User: Which surface of the target does this antibody Fv cover? The target is 6-carboxy-5,6,7,8-tetrahydropterin synthase from Anaerosporobacter, possibly one domain of it.

Target sequence: MKQDYDFIGKEVYMTKRFSFSAAHQLSGSTRHNDQLHGHNYTVSVTVKGFLNKDGFLIDFDKFESLLYTHVFFKLDHSVLNDHLEPLNPTVEVLTLYLYNEIETCLRICECTENLKIAEITVYETDSFSATIK

Starting antibody: VH: QVQLVQSGAEVKKPGASVKVSCKASGYISSNDLFSWVRQAPGQGLEWMGWILYANGETNYAQKLQGRVTMTTDTSTSTAYMELRSLRSDDTAVYYCARSDKAKGLYFDLWGRGTLVTVSS VL: DIQMTQSPSSVSASVGDRVTITCRASQGIFYFLAWYQQKPGKAPKLLIYAASKLQSGVPSRFSGSGSGTDFTLTISSLQPEDFATYYCQQYFTILLTFGGGTKVEIK

The two are predicted to dock like this:
């Protein structure tokens, strides 16, 4: 521990944004376009945790690498219906799906003691999003 | 039942180029990702790079960056690997191999290999 | 790049023996590891993915274990058709790497 800093008991929130392009086809009487169409999604992943002695968020680097390779790379250039079946792949449902996948990544990397999900926000467009806290 | 059918053996001189083809004989998914893997005589497997079949996105091993080009022709269900400025240590069997991007980048289907011999 | 180190480089064994092959990654790769079998003159064949999951059609005498940096392939009772070279491969990153291989030979 560097003697000039006191990180003991300090909890930090850190946000990382991920992007992917994917298509989806929605069902239901409220949709004016039932055909396959695509969006450029942006996902804000906020976690909370504690700093190590060097001032880095414990476990964040390995968690981030896992998210990129095994969540967002898989979704990029795909059809969301294939990932979310039998659920309707609305941005709301995608947000819940991503919460579960991201929480699974915390378990895979054994990071749950040091990192917690604080918030997931999925932007379907710049002005249209869904959030789970 | 998908099979990967590769082009035949080639003999090349140093400094030349070679282009190996890999034709898929069945259904190809938008998730299909094709890698090229080579094996020099008596040696292990060396990953060269991959190409995402649907859109042509590529990633190459850093050692081969600048010498290798991977392409696809969706009308013929064929992937290609071109290696330029050949050297004698490029003598190897060149495999194409498939991954399902959605499951992970491991190779569940392999071509039979194409021997490329580089000799003066 | 993630380096994959296999050991031993070769092993001599008899039919019926239990054979264990190890693979070590230069950094943590969680469970994103595959094992392949290659016989002379043939393409590799997938045996195991996700460190421990058996590919369809592969005999149950093959098993895999490990996570993080240290992985093991086990053949519980070696059969004549199992004399081959075995490779591990990491797929934690999108830049893929193979181990150097382990040759299983008849004693």
């Amino acid at each position: 521990m560097k003697q000039d800093y006191d990180f003991i008991g300090k909890e930090v929130y850190m946000t990382k944004r991920f992007s992917f392009s994917a298509a989806h086809q929605l069902s239901g009487s409220t949709r004016h376009n039932d055909q396959l169409h695509g969006h450029n999604y942006t996902v804000s992943v906020t976690v909370k945790g504690f700093l190590n002695k060097d001032g880095f968020l414990i476990d964040f680097d390995k968690f981030e690498s896992l998210l990129y390779t095994h969540v967002f790379f898989k979704l990029d250039h795909s059809v969301l219906n294939d990932h979310l079946e039998p659920l309707n792949p609305t941005v709301e449902v995608l947000t819940l799906y991503l919460y579960n996948e991201i929480e699974t990544c915390l378990r895979i990397c054994e990071c749950t003691e040091n990192l917690k999900i604080a918030e997931i926000t999925v932007y379907e467009t710049d002005s249209f999003s869904a959030t789970i806290k | 039942q998908v099979q990967l059918v590769q082009s035949g053996a080639e003999v090349k001189k140093p400094g030349a180029s070679v282009k190996v083809s890999c034709k898929a004989s069945g259904y190809i998914s938008s998730n299909d990702l094709f890698s090229w893997v080579r094996q020099a005589p008596g040696q292990g497997l060396e990953w060269m790079g991959w190409i995402l079949y649907a859109n042509g996105e590529t990633n190459y091993a850093q050692k081969l960056q600048g010498r290798v080009t991977m392409t696809t022709d969706t009308s013929t269900s064929t992937a290609y690997m071109e290696l330029r400025s050949l050297r004698s240590d490029d003598t190897a069997v060149y495999y194409c191999a498939r991954s399902d991007k959605a499951k992970g980048l491991y190779f569940d289907l392999w071509g039979r290999g194409t021997l490329v011999t580089v000799s003066s | 790049d993630i380096q994959m180190t296999q050991s031993p480089s070769s092993v001599s064994a008899s039919v019926g023996d239990r054979v264990t092959i190890t693979c070590r990654a230069s950094q943590g790769i969680f469970y994103f590891l595959a094992w392949y079998q290659q016989k002379p003159g043939k393409a590799p064949k997938l045996l195991i993915y996700a460190a421990s999951k058996l590919q369809s059609g592969v005999p149950s005498r093959f098993s895999g274990s490990g996570s993080g940096t240290d992985f093991t392939l086990t053949i519980s009772s070696l059969q004549p058709e199992d004399f081959a070279t075995y490779y591990c491969q990491q797929y934690f990153t999108i830049l893929l790497t193979f181990g150097g291989g382990t040759k299983v030979e008849i004693k």

Reply: It covers a mostly helical surface. The heavy chain surrounds target Phe73 and reaches Lys74 and the loop bearing Asp76 and His77. The light chain lies across target residues from Lys62 to Phe73, plus Ile108 and Cys109. Numbering is sequential along each chain, without an antibody scheme. Every structure and binding effect here is computed, not measured.

User: Compared with the parent sequence, meaning the best design so far, does heavy-chain alanine 102 to arginine with light-chain phenylalanine 92 to tyrosine improve binding?

Reply: No, predicted binding declines. In the parent sequence, the Ala102 backbone hydrogen-bonds to target Lys74, and Phe92 rests against target Ser65, Leu66 and His70. The variant cannot be placed reliably. Arginine may repel the lysine, but this trial cannot separate the two substitutions.

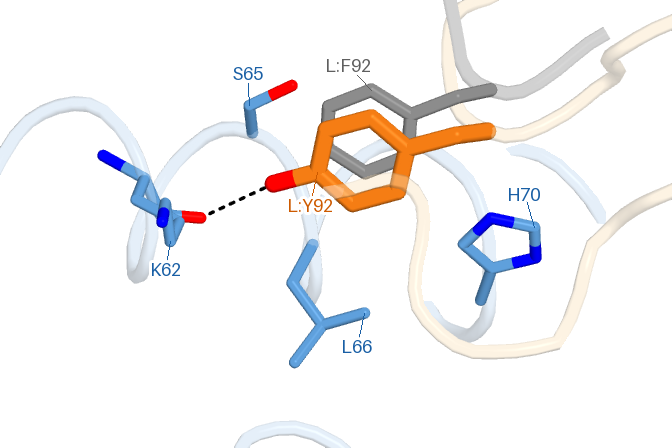
Light-chain phenylalanine 92 to tyrosine near target Ser65, Leu66 and His70, with the old side chain gray, the new one orange and target residues blue. Throughout, dashed lines are the polar contacts of just the one model drawn; the text counts only contacts that most of the models share.

User: Does heavy-chain asparagine 55 to histidine reduce the antibody's hold on the target?

Reply: No, the predicted hold becomes much firmer, and this is the new parent sequence. Both residues lie against target His77, but a ring may fit it better. Heavy-chain Leu52 now also meets His77, and the light-chain Tyr91 backbone gains a hydrogen bond to target His70.

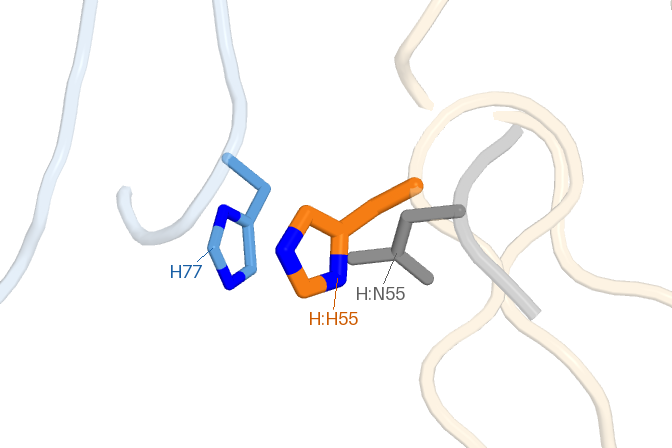
Heavy-chain asparagine 55 to histidine beside target His77.

User: Is heavy-chain glycine 104 to glutamine harmful or helpful?

Reply: Very harmful, by prediction. Gly104 has no stable target contact and the variant's placement is uncertain, so contacts offer no explanation. Its loop, CDR-H3, may need glycine's small size or flexibility.

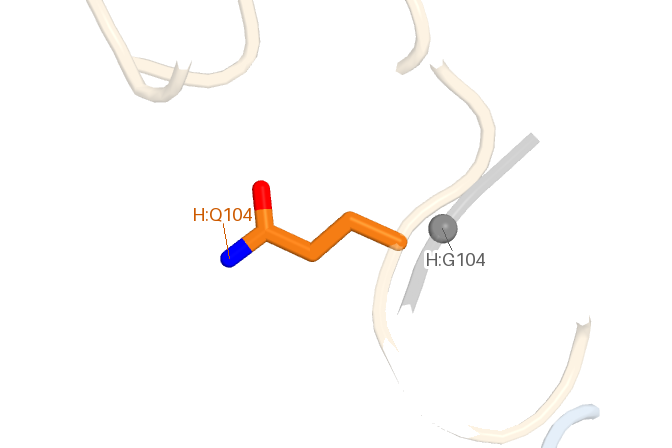
Heavy-chain glycine 104 to glutamine, with no target residue close enough to draw.

User: Does heavy-chain lysine 101 to glutamate with light-chain tyrosine 31 to threonine improve on the parent sequence?

Reply: No, computed binding falls sharply, leaving no dependable structure. Lys101 hydrogen-bonds to the backbone of target Phe73, Lys74 and Asp76, while Tyr31 touches target Ile108. Glutamate cannot donate those bonds, a plausible cost, though the threonine may contribute.

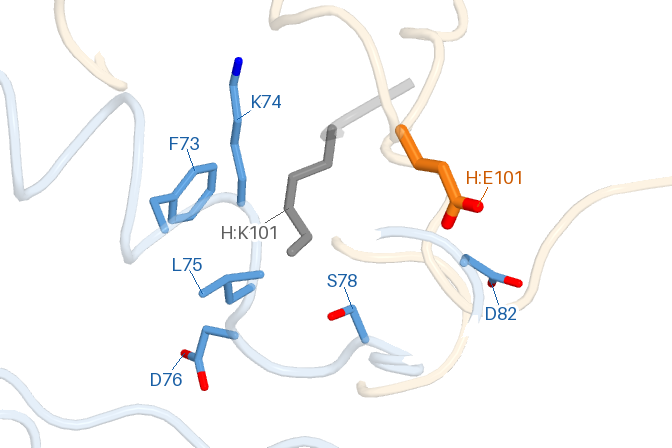
Heavy-chain lysine 101 to glutamate, overlaid on the earlier design's pose, near target Phe73, Lys74 and Asp76.

User: Does light-chain phenylalanine 32 to methionine weaken the hold?

Reply: Yes, the modelled hold is greatly reduced. Phe32, in CDR-L1, sits against target Leu66 and His70. Methionine's position is unresolved, but a flexible chain probably replaces that flat ring poorly.

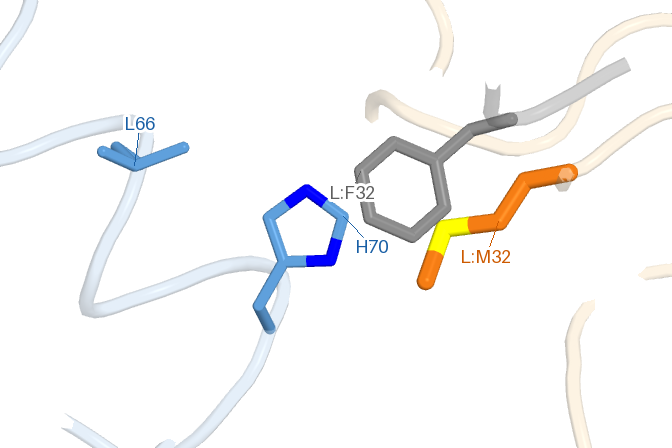
Light-chain phenylalanine 32 to methionine near target Leu66 and His70.

User: Is heavy-chain lysine 101 to arginine with heavy-chain alanine 102 to glutamate harmful or helpful?

Reply: Helpful, the prediction says, and both carry forward. Arg101 keeps the bonds to the backbone of target Phe73 and Asp76, and leans on Lys74 instead of bonding to it. Glu102 trades alanine's backbone bond for a salt bridge with target Lys74 and a hydrogen bond to His83. Light-chain contacts also shift toward target Cys109 and Cys111. This trial alone credits neither substitution individually.

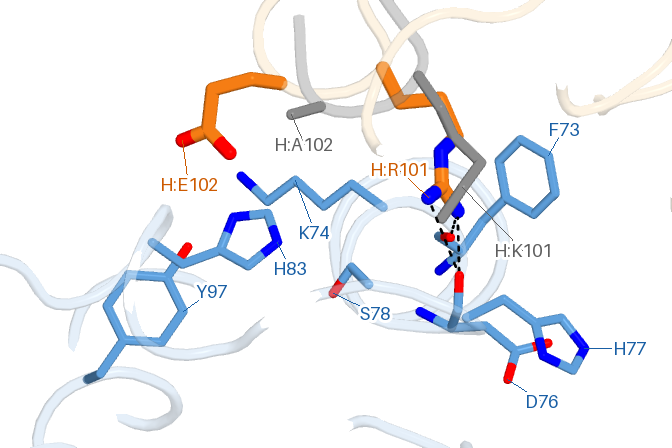
Heavy-chain lysine 101 to arginine and alanine 102 to glutamate near target Phe73, Lys74, Asp76 and His83.

User: Against that parent sequence, does light-chain tyrosine 31 to methionine improve binding?

Reply: Yes, predicted binding improves, and Met31 is kept. Both side chains touch target Ile108 and Cys109, and heavy-chain Glu102 gains packing against target Lys74. Methionine may mould better to its nonpolar patch, though such similar contacts leave the reason open.

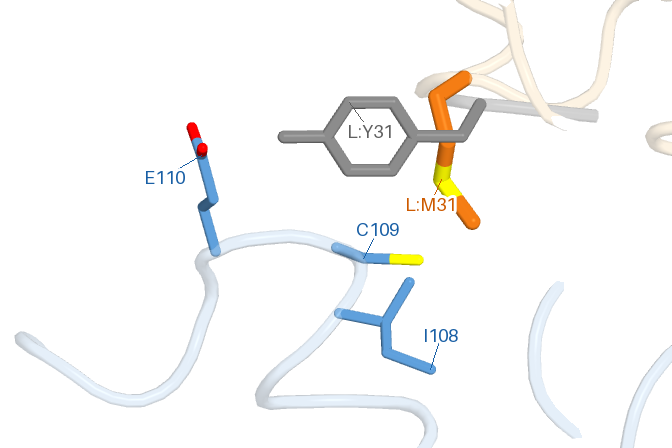
Light-chain tyrosine 31 to methionine beside target Ile108 and Cys109.

User: Does heavy-chain glutamate 57 to glutamine loosen the hold?

Reply: No, the computed hold is about the same, so Glu57 stays. It hydrogen-bonds to target His77 but sits near the negative Asp76, whereas glutamine only grazes both. Relieving the repulsion may offset losing the bond.

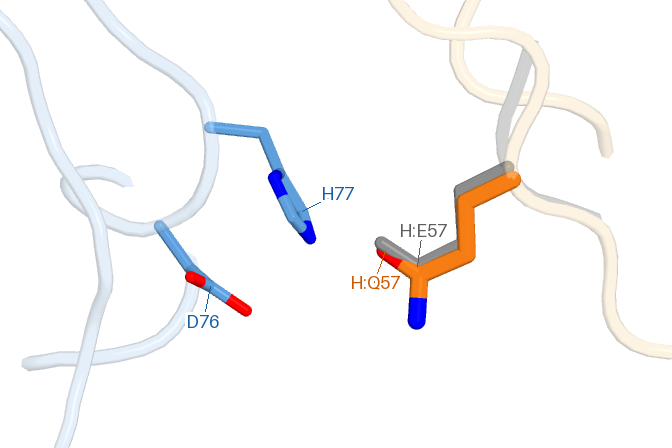
Heavy-chain glutamate 57 to glutamine near target Asp76 and His77.

User: Is light-chain phenylalanine 30 to methionine harmful or helpful?

Reply: Strongly harmful, as modelled. Methionine retains the contacts with target Lys62, Leu66 and Cys109 and adds Ile108. However, light-chain Met31 and Phe32 both lose target Cys109, suggesting that the ring helps position its neighbours in CDR-L1.

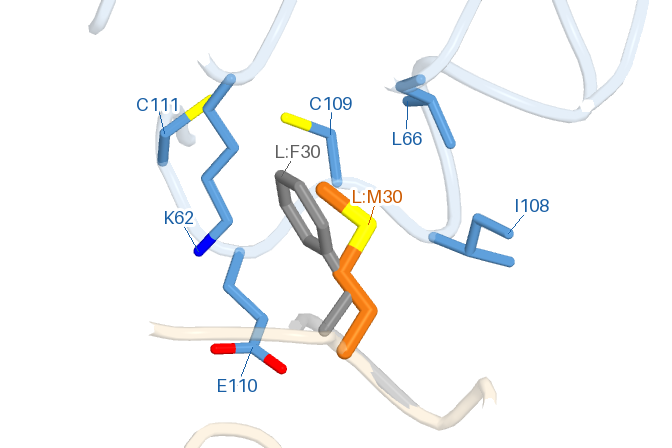
Light-chain phenylalanine 30 to methionine near target Lys62, Leu66, Ile108 and Cys109.

User: Does reverting heavy-chain arginine 101 to lysine improve on the parent sequence?

Reply: No, binding is predicted to decline. Lysine still bonds to the backbone of target Phe73 and Asp76 but no longer leans on Lys74, and heavy-chain Glu102 loses its salt bridge. This isolates a benefit of arginine in this setting, perhaps from its broad, flat tip resting against Lys74.

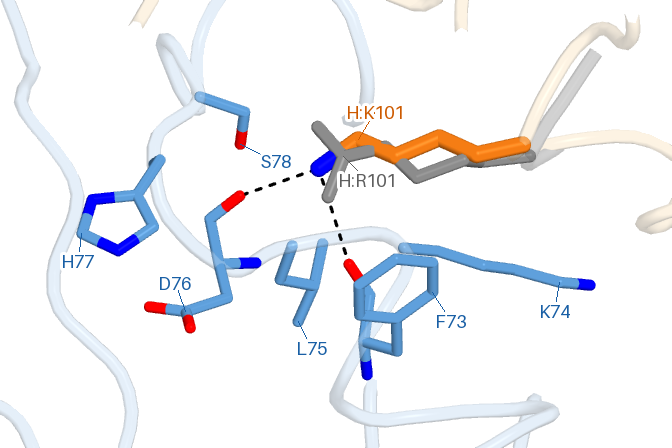
Heavy-chain arginine 101 to lysine near target Phe73, Lys74 and Asp76.

User: Does light-chain phenylalanine 30 to tryptophan with light-chain isoleucine 94 to tyrosine reduce the hold?

Reply: Yes, the expected hold is reduced. Trp30 keeps phenylalanine's contacts, adding target Cys111 and a bond to the Cys109 backbone. Ile94 touches target Tyr68, Thr69 and Phe73, but tyrosine retains only Tyr68. Heavy-chain Glu57 also loses its bond to target His77. Either larger ring could be disturbing the fit.

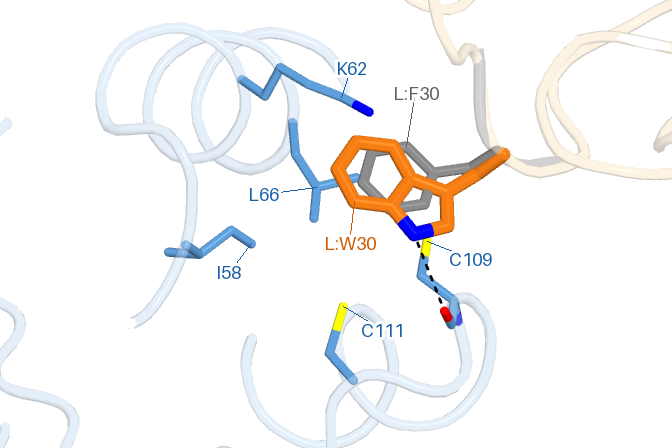
Light-chain phenylalanine 30 to tryptophan near target Lys62, Leu66, Cys109 and Cys111.

User: Is light-chain phenylalanine 32 to glutamate harmful or helpful?

Reply: Very harmful, according to the prediction. Glutamate hydrogen-bonds to target His70 but gives up the ring's packing against Leu66, His70 and Cys109. Light-chain Phe30 also loses target Lys62 and Leu66. A charge seems ill suited to this largely nonpolar patch.

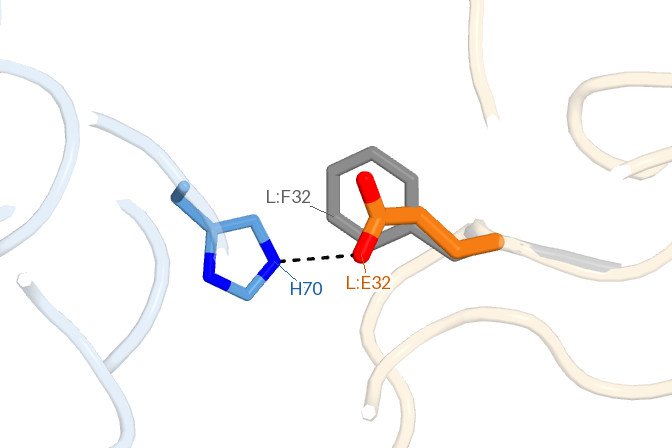
Light-chain phenylalanine 32 to glutamate beside target His70, with the old antibody overlaid on the new pose.

User: Does heavy-chain asparagine 31 to aspartate with light-chain threonine 93 to valine bind better than the parent sequence?

Reply: No, predicted binding is on a par, and neither is kept. Old and new residues alike only brush the target, the first at Lys74 and His83, the second around Thr69. Both positions are probably too peripheral to matter much.

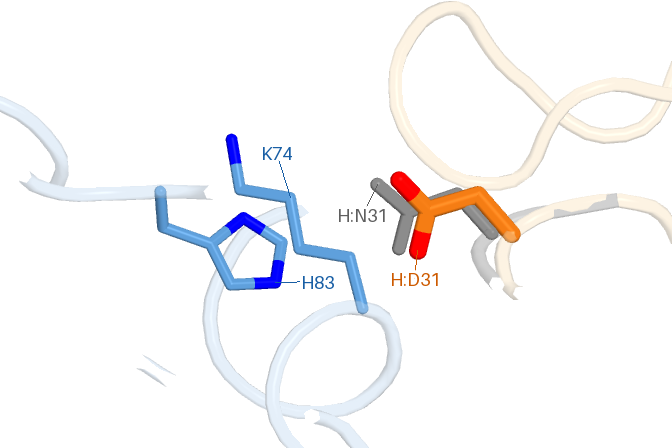
Heavy-chain asparagine 31 to aspartate near target Lys74 and His83.

User: Does heavy-chain arginine 101 to serine with light-chain phenylalanine 32 to isoleucine weaken the hold?

Reply: Yes, the computed hold is far weaker, with no trustworthy placement. Serine is probably too short for arginine's bonds to the target backbone, and isoleucine lacks the ring that meets target Leu66, His70 and Cys109. Their shares of the loss are unknown.

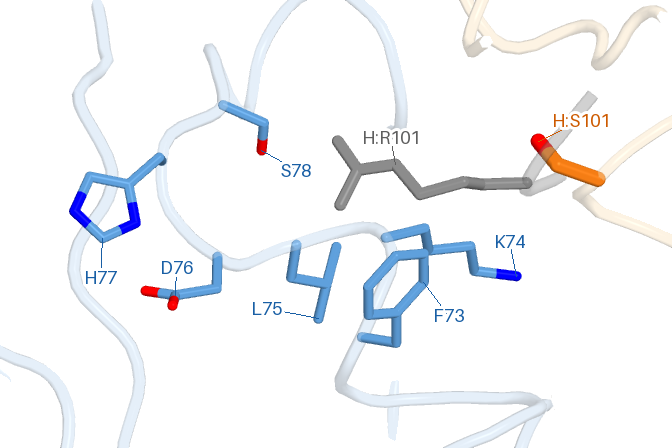
Heavy-chain arginine 101 to serine near target Phe73, Lys74 and Asp76.

User: Is light-chain phenylalanine 32 to threonine harmful or helpful?

Reply: Severely harmful, as predicted. Threonine reaches target His70 but neither Leu66 nor Cys109, and light-chain Met31 loses Cys109 too. It appears too small to span the patch.

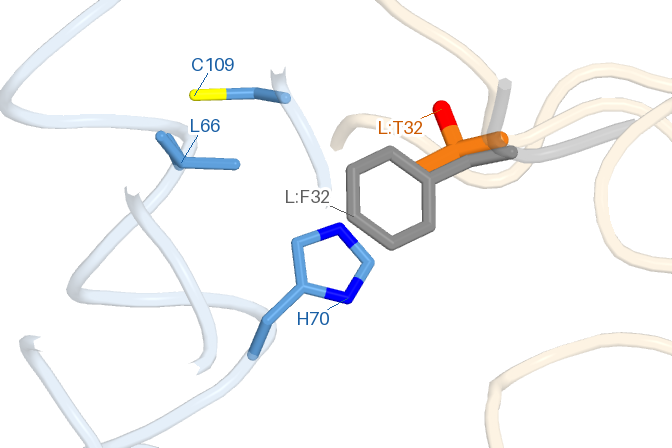
Light-chain phenylalanine 32 to threonine near target Leu66, His70 and Cys109.

User: Compared with the parent sequence, does heavy-chain glutamate 102 to leucine improve binding?

Reply: No, modelled binding is about level, so Glu102 remains. Leucine loses the salt bridge with target Lys74 and the bond to His83, but still lies against Lys74 and bonds to it through its own backbone. It also removes a negative charge near target Glu101. These effects may cancel, and the salt bridge looks dispensable.

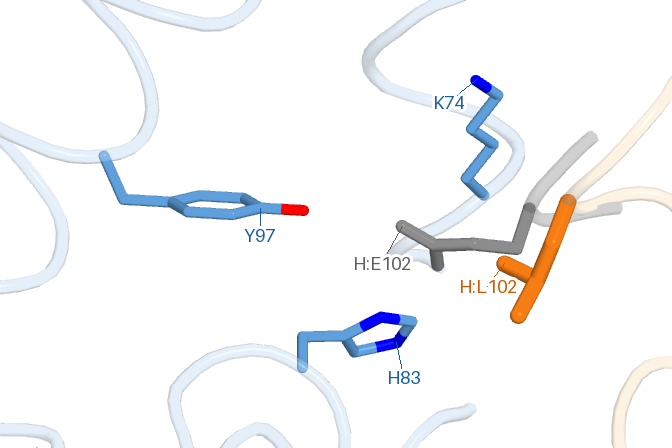
Heavy-chain glutamate 102 to leucine near target Lys74, His83 and Tyr97.

User: Which design is best overall?

Reply: The one combining heavy-chain asparagine 55 to histidine, lysine 101 to arginine and alanine 102 to glutamate with light-chain tyrosine 31 to methionine. It is predicted to bind far better than the starting antibody, with a confidently modelled interface.

Final antibody: VH: QVQLVQSGAEVKKPGASVKVSCKASGYISSNDLFSWVRQAPGQGLEWMGWILYAHGETNYAQKLQGRVTMTTDTSTSTAYMELRSLRSDDTAVYYCARSDREKGLYFDLWGRGTLVTVSS VL: DIQMTQSPSSVSASVGDRVTITCRASQGIFMFLAWYQQKPGKAPKLLIYAASKLQSGVPSRFSGSGSGTDFTLTISSLQPEDFATYYCQQYFTILLTFGGGTKVEIK

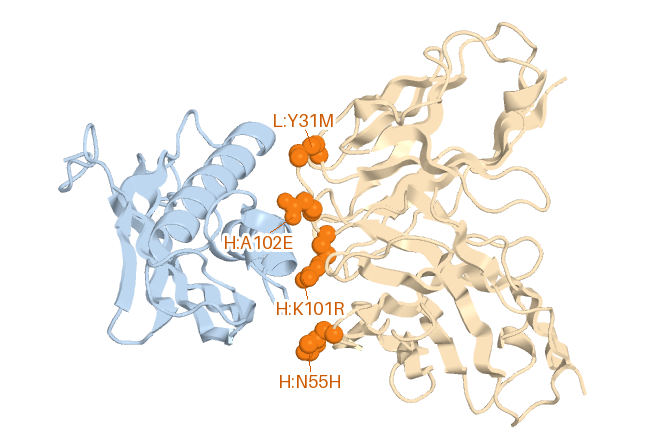
The whole final complex, with the target pale blue, the antibody pale orange and side chains that differ from the start as orange spheres.

User: What does this target want from a binder?

Reply: The predictions favor a nonpolar collar around target Phe73, supplied here by heavy-chain Leu33, Trp50 and Leu105 and light-chain Ile94. On the heavy chain, they prefer histidine at 55 against target His77 and a long hydrogen-bond donor at 101, arginine over lysine, to reach the target backbone. Either glutamate or leucine serves at 102, beside target Lys74.

On the light chain, they favor phenylalanines at 30 and 32 over target Leu66 and Cys109, with methionine between them. Light-chain Phe92 adds packing and backbone hydrogen bonds along the target helix.

They argue against flexible, small or charged replacements for light-chain Phe32, methionine at light-chain 30, and glutamine in place of heavy-chain Gly104. Acidic or short residues at heavy-chain 101, arginine at heavy-chain 102, and larger aromatics at light-chain 30, 92 and 94 also look unfavorable, though that evidence comes only from paired substitutions.